Interviewer: The target is the DNA translocase FtsK from Pseudomonas aeruginosa.

Target sequence: MHDGITATLHIPRANGPGDDPLLKEAIRFVRETRRASISAIQRKLKIGYNRAARLVEEMELLNIVGPMKGDGSREVLS

Starting nanobody sequence: QVQLVESVGGLVQPGDSLRLSCAASGPIDSFQAMAWFRQVPGKEREFVSHIYGNGRTKYADSVEGRFTISRDSAKRTVYLQMNTLAPEDTAAYYCAAVKELYTLRISESSFDSWGQGTLVTVSS

Predicted structure:
């Protein structure tokens, strides 16, 4: 099971890599809050760690967030 | 209104190389993806290559290893370096761009700006 709230009937599942219906909400959250941590996304979207980590990586491809720094943090780029 | 203008294509021989460019103009900040597609007359437009906002690239299987997508430092011009051209590469080539994506499953419908197309002919 994923960390946080998982398997709820109102949280849509990912369709596969690069095709997660929560990507739009993740982008909105990151832009509004300037918080790009996996844990913040887990709490906001009520999803497990691996799914949140994939969303962060997808946002990196789109240049919403920067690459992970040595301290594990990421800049919010947009 | 964003406008995309491709370079002039050409007529080349099998094995030749050709470089296409596509310059974006208008009120733009950045694109989350830029891409090249191609269309043989009478067939559907097909994916060739794209480059994400962070610079990561993807290629169609038919061109991987032969074609290279790149951008200038200002990220307003996208290039397609086409090496080892074959008659099967004959097509109209189109550049495309999109400002905002909410999926990485990119298709023709993902792009909101398109160039006019430029013809590349590889003799048989």
């Amino acid at each position: 099971m994923h960390d946080g709230i998982t398997a709820t009937l109102h949280i849509p599942r990912a369709n596969g890599p690069g095709d997660d219906p929560l990507l739009k909400e993740a982008i909105r959250f990151v832009r509004e809050t300037r918080r790009a941590s996996i844990s913040a996304i887990q709490r906001k979207l009520k999803i497990g760690y691996n799914r949140a980590a994939r969303l962060v990586e997808e946002m990196e491809l789109l240049n919403i967030v920067g690459p992970m720094k040595g301290d594990g943090s990421r800049e919010v780029l947009s | 209104q964003v406008q995309l203008v491709e370079s002039v294509g050409g007529l080349v021989q099998p094995g030749d190389s050709l470089r296409l460019s596509c310059a974006a103009s208008g009120p733009i900040d950045s694109f989350q993806a830029m891409a090249w597609f191609r269309q043989v007359p009478g067939k559907e437009r097909e994916f060739v290559s794209h480059i994400y906002g962070n610079g990561r690239t993807k290629y169609a299987d038919s061109v991987e290893g032969r074609f290279t997508i790149s951008r200038d430092s200002a990220k307003r011009t996208v290039y397609l370096q086409m090496n080892t051209l074959a008659p099967e590469d004959t097509a109209a080539y189109y550049c495309a761009a999109v400002k905002e994506l909410y999926t990485l499953r990119i298709s023709e419908s993902s792009f909101d700006s398109w160039g006019q197309g430029t013809l590349v002919t590889v003799s048989s």

All structures and binding outcomes here are computed predictions, not measurements.

The first trial makes Y52M and R56M in the binder's CDR2, numbering each chain sequentially. What happens?

Designer: The pair is expected to reduce affinity sharply. Binder Tyr52 and Arg56 both rest against target Leu61, and with two methionines the model finds no reliable binding mode. Flexible, nonpolar chains may be poor substitutes for the original shapes, though neither substitution is tested alone here.

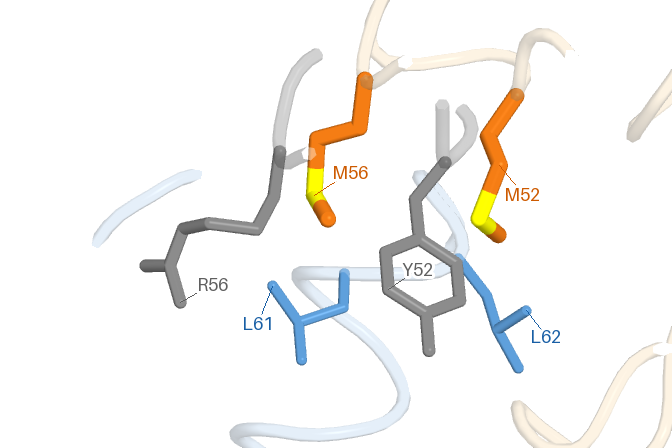
Y52M and R56M beside target Leu61 and Leu62, with old side chains gray, new ones orange and target residues blue. Only one of the repeated predictions is pictured each time, with dashes for its possible hydrogen bonds; only those that persist from model to model count as bonds in the text.

Interviewer: What about L104Q and R105N in CDR3?

Designer: They are predicted to be strongly deleterious. Binder Leu104 nestles against target Gly18, Glu58, Leu61 and Leu62, while binder Arg105 hydrogen-bonds to the backbone of target Pro17 and Gly18 and touches Asp19. The variant has no dependable placement, perhaps because a polar amide suits the target's leucines poorly.

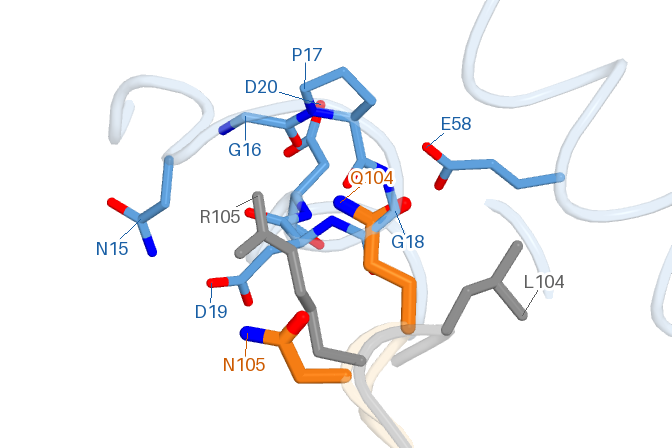
L104Q and R105N overlaid on the parent pose, near target Pro17, Gly18, Asp19 and Glu58.

Interviewer: And G53Y in CDR2 with Y102W in CDR3?

Designer: That combination is expected to reduce affinity greatly. Binder Gly53 shares a backbone hydrogen bond with target Leu61, and binder Tyr102 lies against target Lys24 and Ile27. Both substitutions add bulk, but without a credible complex, crowding is only a guess.

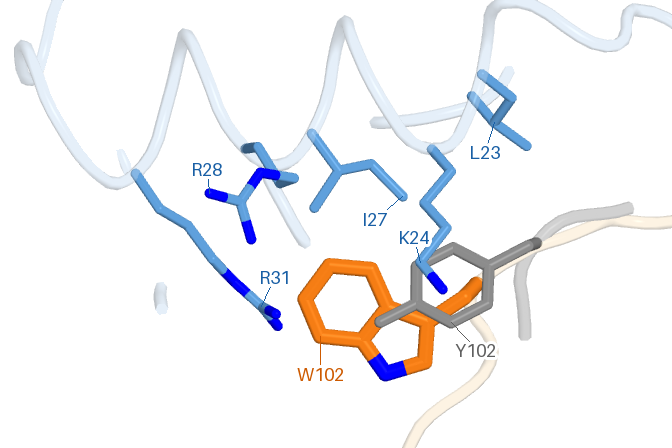
Y102W near target Lys24, Ile27 and Arg31.

Interviewer: How does G53L fare alone?

Designer: It is predicted to be deleterious. The leucine reaches target Asn63 but gives up glycine's backbone bond to target Leu61. Binder Gln32 gains a hydrogen bond to the backbone of target Leu62, which binder Tyr52 now also touches. However, binder Asn54 loses its contact with target Glu60 and its backbone bond to Leu61, and those losses may outweigh the gains.

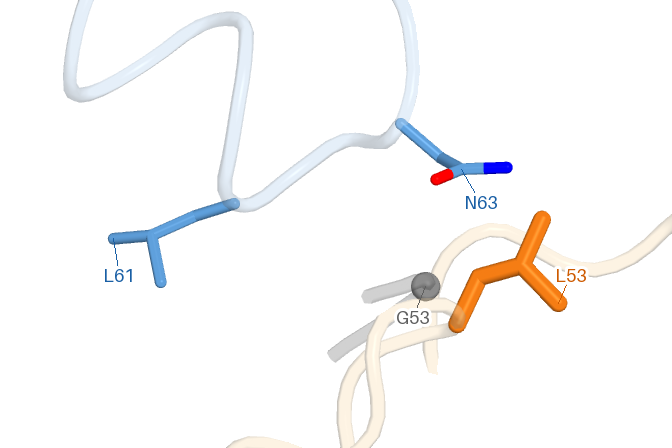
G53L beside target Leu61 and Asn63.

Interviewer: What follows from Q32F in CDR1 together with L104K?

Designer: The predicted effect is severely deleterious. Binder Gln32 and Leu104 both touch target Leu62 in the parent sequence, and the variant has no well-defined position. Lysine would bring a charge to a nonpolar patch, although the bulkier phenylalanine could also contribute.

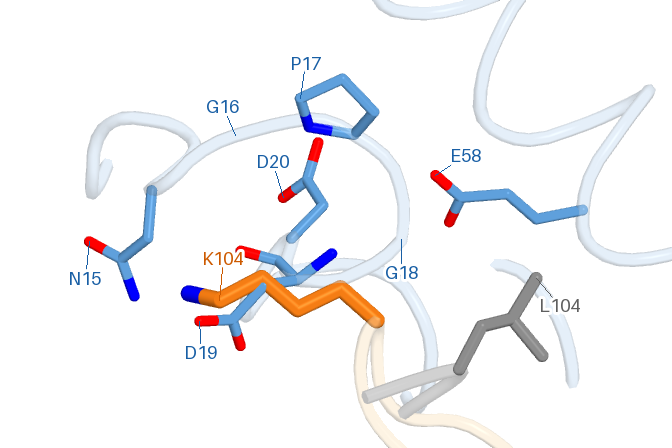
L104K overlaid on the parent pose, near target Gly18, Asp19 and Glu58.

Interviewer: What does Y52K do?

Designer: By itself, it is expected to reduce affinity substantially. Once the ring lying against target Leu61 is gone, no convincing complex emerges. A flat aromatic face probably covers that leucine better than a flexible, charged chain.

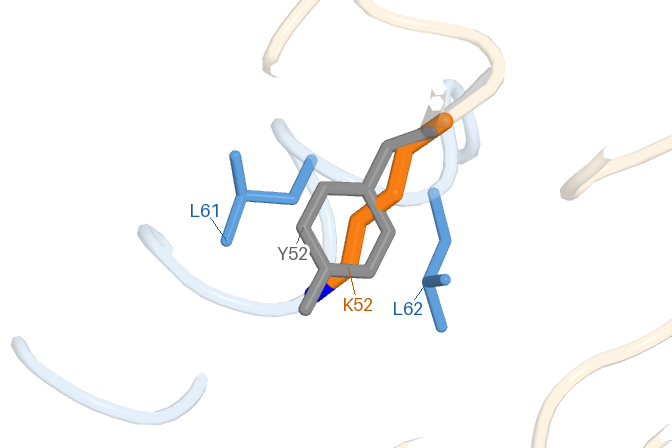
Y52K overlaid on the parent pose, beside target Leu61 and Leu62.

Interviewer: And L104P?

Designer: Proline is predicted to be highly deleterious, leaving the binding mode unresolved. Binder Leu104 makes a backbone hydrogen bond with target Gly18 as well as its side-chain contacts. Proline lacks an amide hydrogen and restricts the backbone, so it could disturb both.

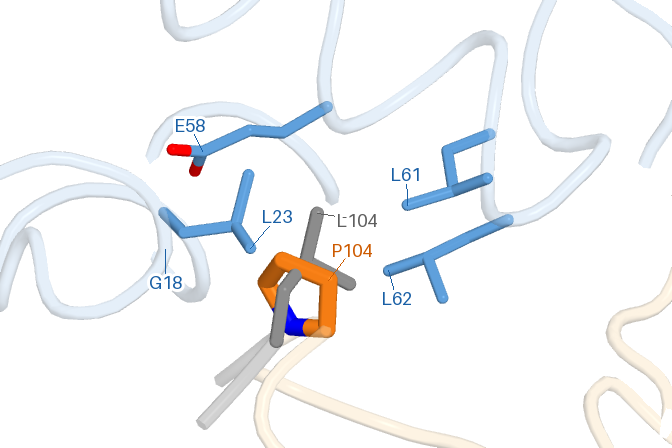
L104P among target Gly18, Glu58, Leu61 and Leu62.

Interviewer: Suppose CDR3 takes both L101D and L104D?

Designer: Together they are expected to reduce affinity steeply. Both binder leucines contact target Leu62, and the aspartate version cannot be placed reliably. Burying carboxylates there is probably costly, and target Glu58 may repel the one at binder position 104.

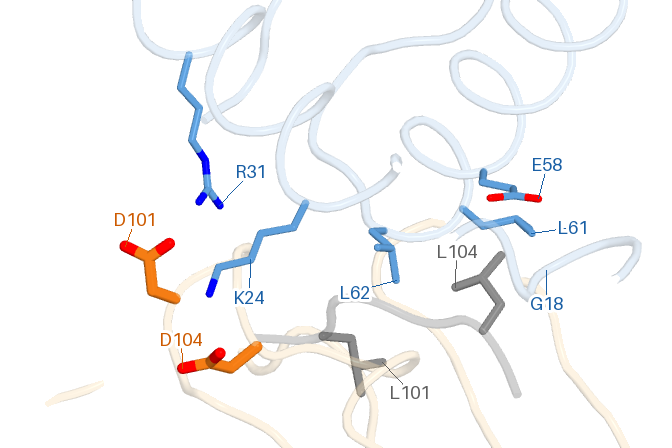
L101D and L104D overlaid on the parent pose, near target Glu58, Leu61 and Leu62.

Interviewer: What about T103S and L104I in the same loop?

Designer: This pair is predicted to be beneficial, and it becomes the parent sequence. Binder Ser103 keeps threonine's hydrogen bond to the backbone of target Gly18. Binder Ile104 preserves leucine's backbone bond and its contacts with target Gly18, Glu58, Leu61 and Leu62. The new feature is a salt bridge from binder Arg105 to target Asp19. These conservative substitutions may let the loop settle more favorably, but the credit cannot be divided between them.

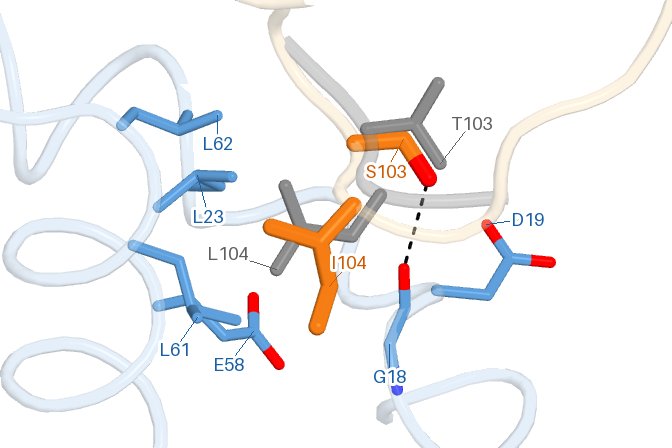
T103S and L104I with target Gly18, Asp19, Glu58, Leu61 and Leu62.

Interviewer: From that parent sequence, how do Y52W and R105H fare?

Designer: They are expected to reduce affinity markedly, and no trustworthy arrangement appears. Histidine is shorter than arginine and mostly uncharged, so it is unlikely to keep the salt bridge to target Asp19. Tryptophan remains aromatic but may be too large for tyrosine's place against target Leu61.

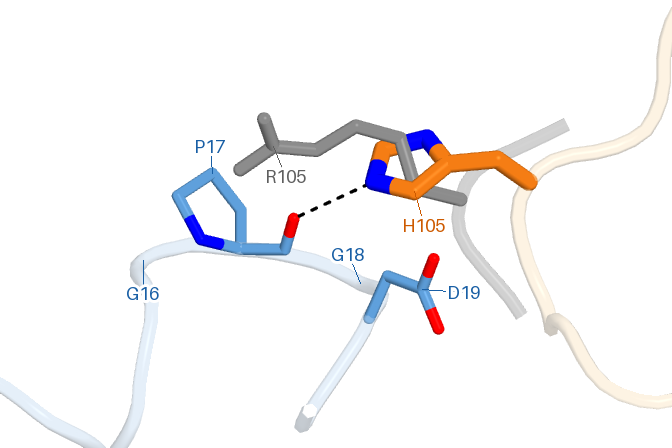
R105H beside target Gly16, Pro17, Gly18 and Asp19.

Interviewer: And Y52G with I104L?

Designer: The prediction is strongly deleterious, with no settled complex. Glycine removes the side chain that meets target Leu61. Since the starting binder accommodates Leu104, losing the tyrosine is the likelier cause, though this trial does not separate the two.

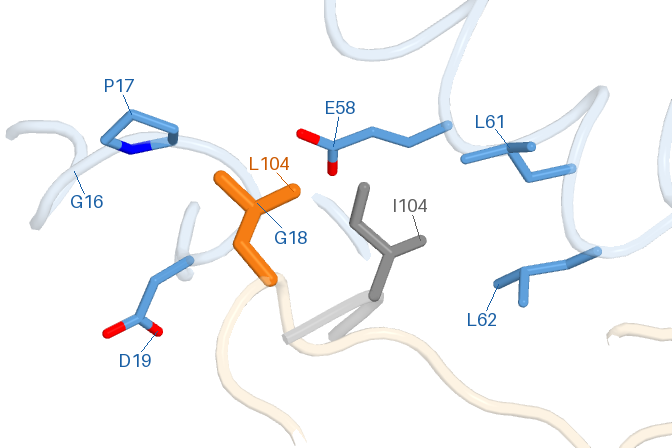
I104L overlaid on the parent pose, near target Gly18, Glu58, Leu61 and Leu62.

Interviewer: What is the result of Q32Y?

Designer: This substitution is expected to reduce affinity greatly. Binder Gln32 sits against target Leu62, and tyrosine leaves the docking uncertain. The earlier variant containing Q32F fares similarly, which suggests little room for a ring here.

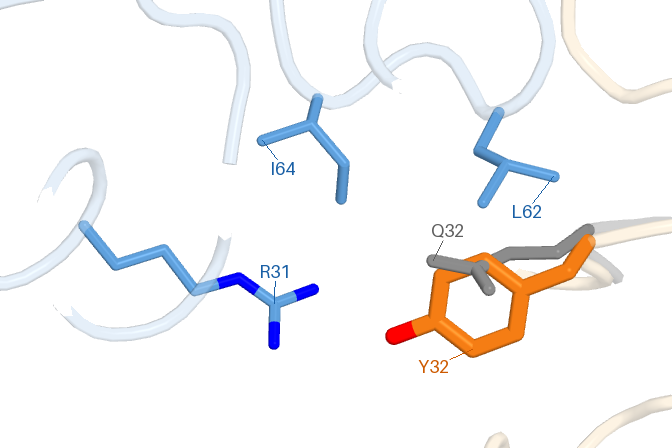
Q32Y overlaid on the parent pose, near target Arg31, Leu62 and Ile64.

Interviewer: How about G53D and Y102Q?

Designer: They are predicted to be severely deleterious, and the model offers no reliable contacts. Glutamine removes the ring that covers target Lys24 and Ile27, while aspartate adds a charge beside target Leu61. Either could be responsible.

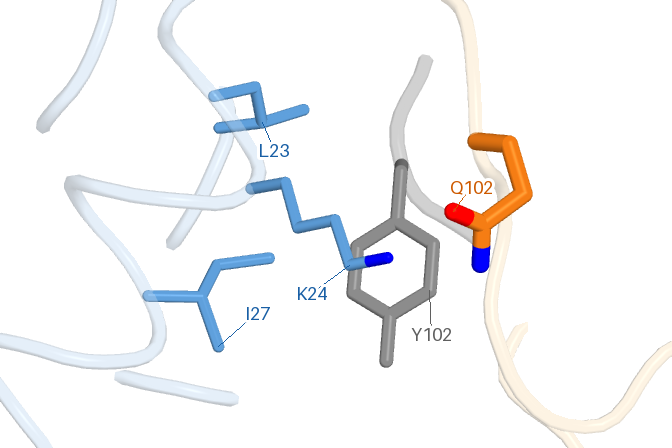
Y102Q overlaid on the parent pose, beside target Leu23, Lys24 and Ile27.

Interviewer: What happens with R56N and R105T?

Designer: Replacing both arginines is expected to reduce affinity sharply. Binder Arg56 leans on target Leu61, and binder Arg105 pairs with target Asp19. The variant lacks a clear binding mode, plausibly because short, neutral side chains supply neither the reach nor the charge.

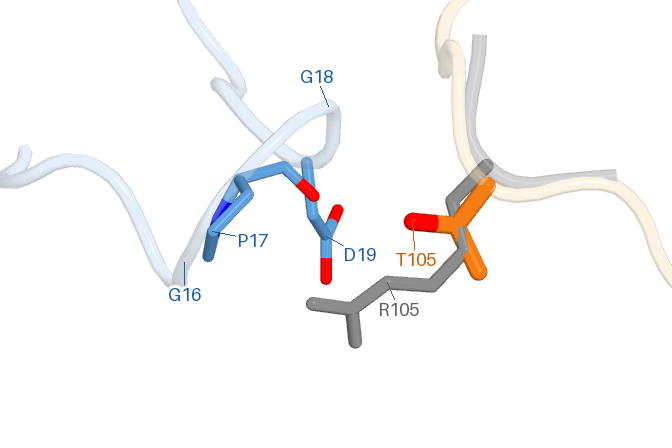
R105T overlaid on the parent pose, beside target Pro17, Gly18 and Asp19.

Interviewer: And Y52I with R56K?

Designer: That pair is predicted to be highly deleterious. Both original residues contact target Leu61, and no dependable complex remains, even though isoleucine is hydrophobic and lysine keeps the positive charge. Shape seems to matter at one or both positions.

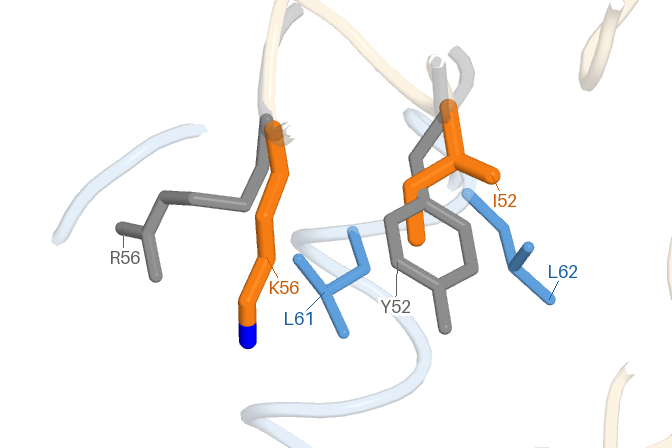
Y52I and R56K overlaid on the parent pose, beside target Leu61 and Leu62.

Interviewer: What does G53D do alone?

Designer: It is expected to reduce affinity drastically, even with binder Tyr102 intact. Where glycine bonds to the backbone of target Leu61, aspartate yields no credible fit. A carboxylate may be poorly solvated so close to the target's leucines.

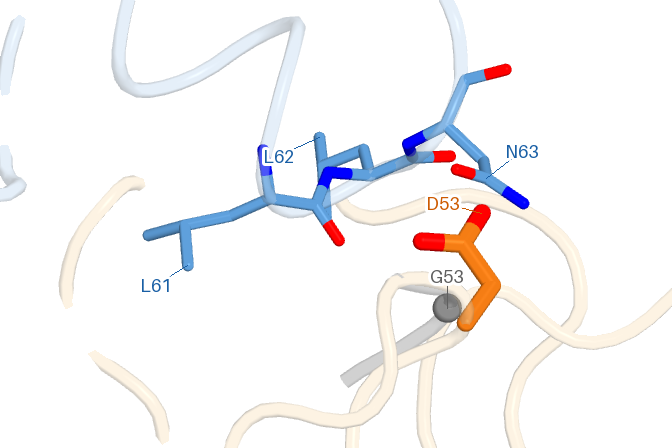
G53D overlaid on the parent pose, near target Leu61, Leu62 and Asn63.

Interviewer: And G53I?

Designer: Isoleucine is expected to enhance affinity, and it joins the parent sequence. It trades glycine's backbone bond to target Leu61 for contacts with target Leu62 and Asn63, while binder Gln32 gains a hydrogen bond to the backbone of that Leu62. Unlike G53L, it preserves the contacts of binder Asn54. Branching nearer the backbone may fit this spot better, although the two trials also differ at binder positions 103 and 104.

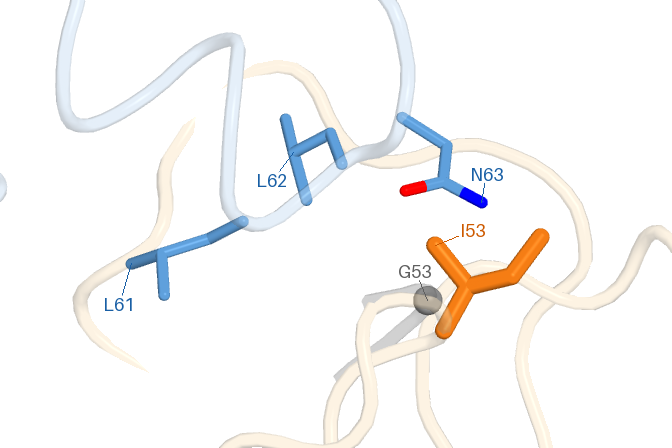
G53I beside target Leu61, Leu62 and Asn63.

Interviewer: With that in place, what about Y52M?

Designer: It is predicted to be strongly deleterious. Binder Tyr52 still lies against target Leu61 in the parent sequence, and methionine gives no reliable complex even with binder Arg56 retained. This supports the inference that nonpolar character alone cannot replace the tyrosine.

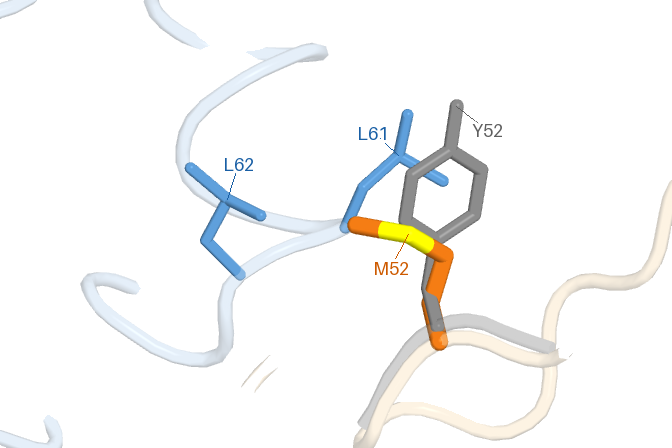
Y52M overlaid on the parent pose, beside target Leu61 and Leu62.

Interviewer: Which design is best overall?

Designer: The one carrying G53I, T103S and L104I. Together these are expected to enhance affinity greatly over the start, and the interface is modeled with confidence.

Final sequence: QVQLVESVGGLVQPGDSLRLSCAASGPIDSFQAMAWFRQVPGKEREFVSHIYINGRTKYADSVEGRFTISRDSAKRTVYLQMNTLAPEDTAAYYCAAVKELYSIRISESSFDSWGQGTLVTVSS

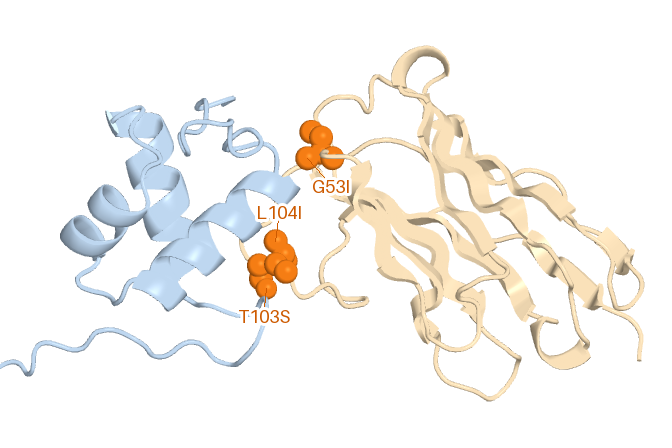
The whole final complex, with the target pale blue, the binder pale orange and side chains that differ from the start as orange spheres.

Interviewer: What does this target want from a binder?

Designer: The predictions favor closely fitted, largely nonpolar coverage of target Leu61 and Leu62. The binder supplies it through the Tyr52 ring and the aliphatic Ile53, Leu101 and Ile104, helped by the long Arg56 side chain and by hydrogen bonds from Gln32 and Asn54 to the target backbone.

Along the target loop from Pro17 to Asp19, they favor a small hydroxyl residue at binder position 103, a backbone free to hydrogen-bond at 104, and arginine at 105 for the salt bridge. Binder Tyr102 covers target Lys24 and Ile27, and binder Glu100 pairs with target Arg31, though no trial isolates either.

In the binder, the predictions argue against replacing Tyr52, or placing a ring at 32, aspartate or leucine at 53, or proline at 104. On the evidence of paired substitutions only, they also disfavor polar or charged residues at 101 and 104 and shorter replacements for Arg56 and Arg105.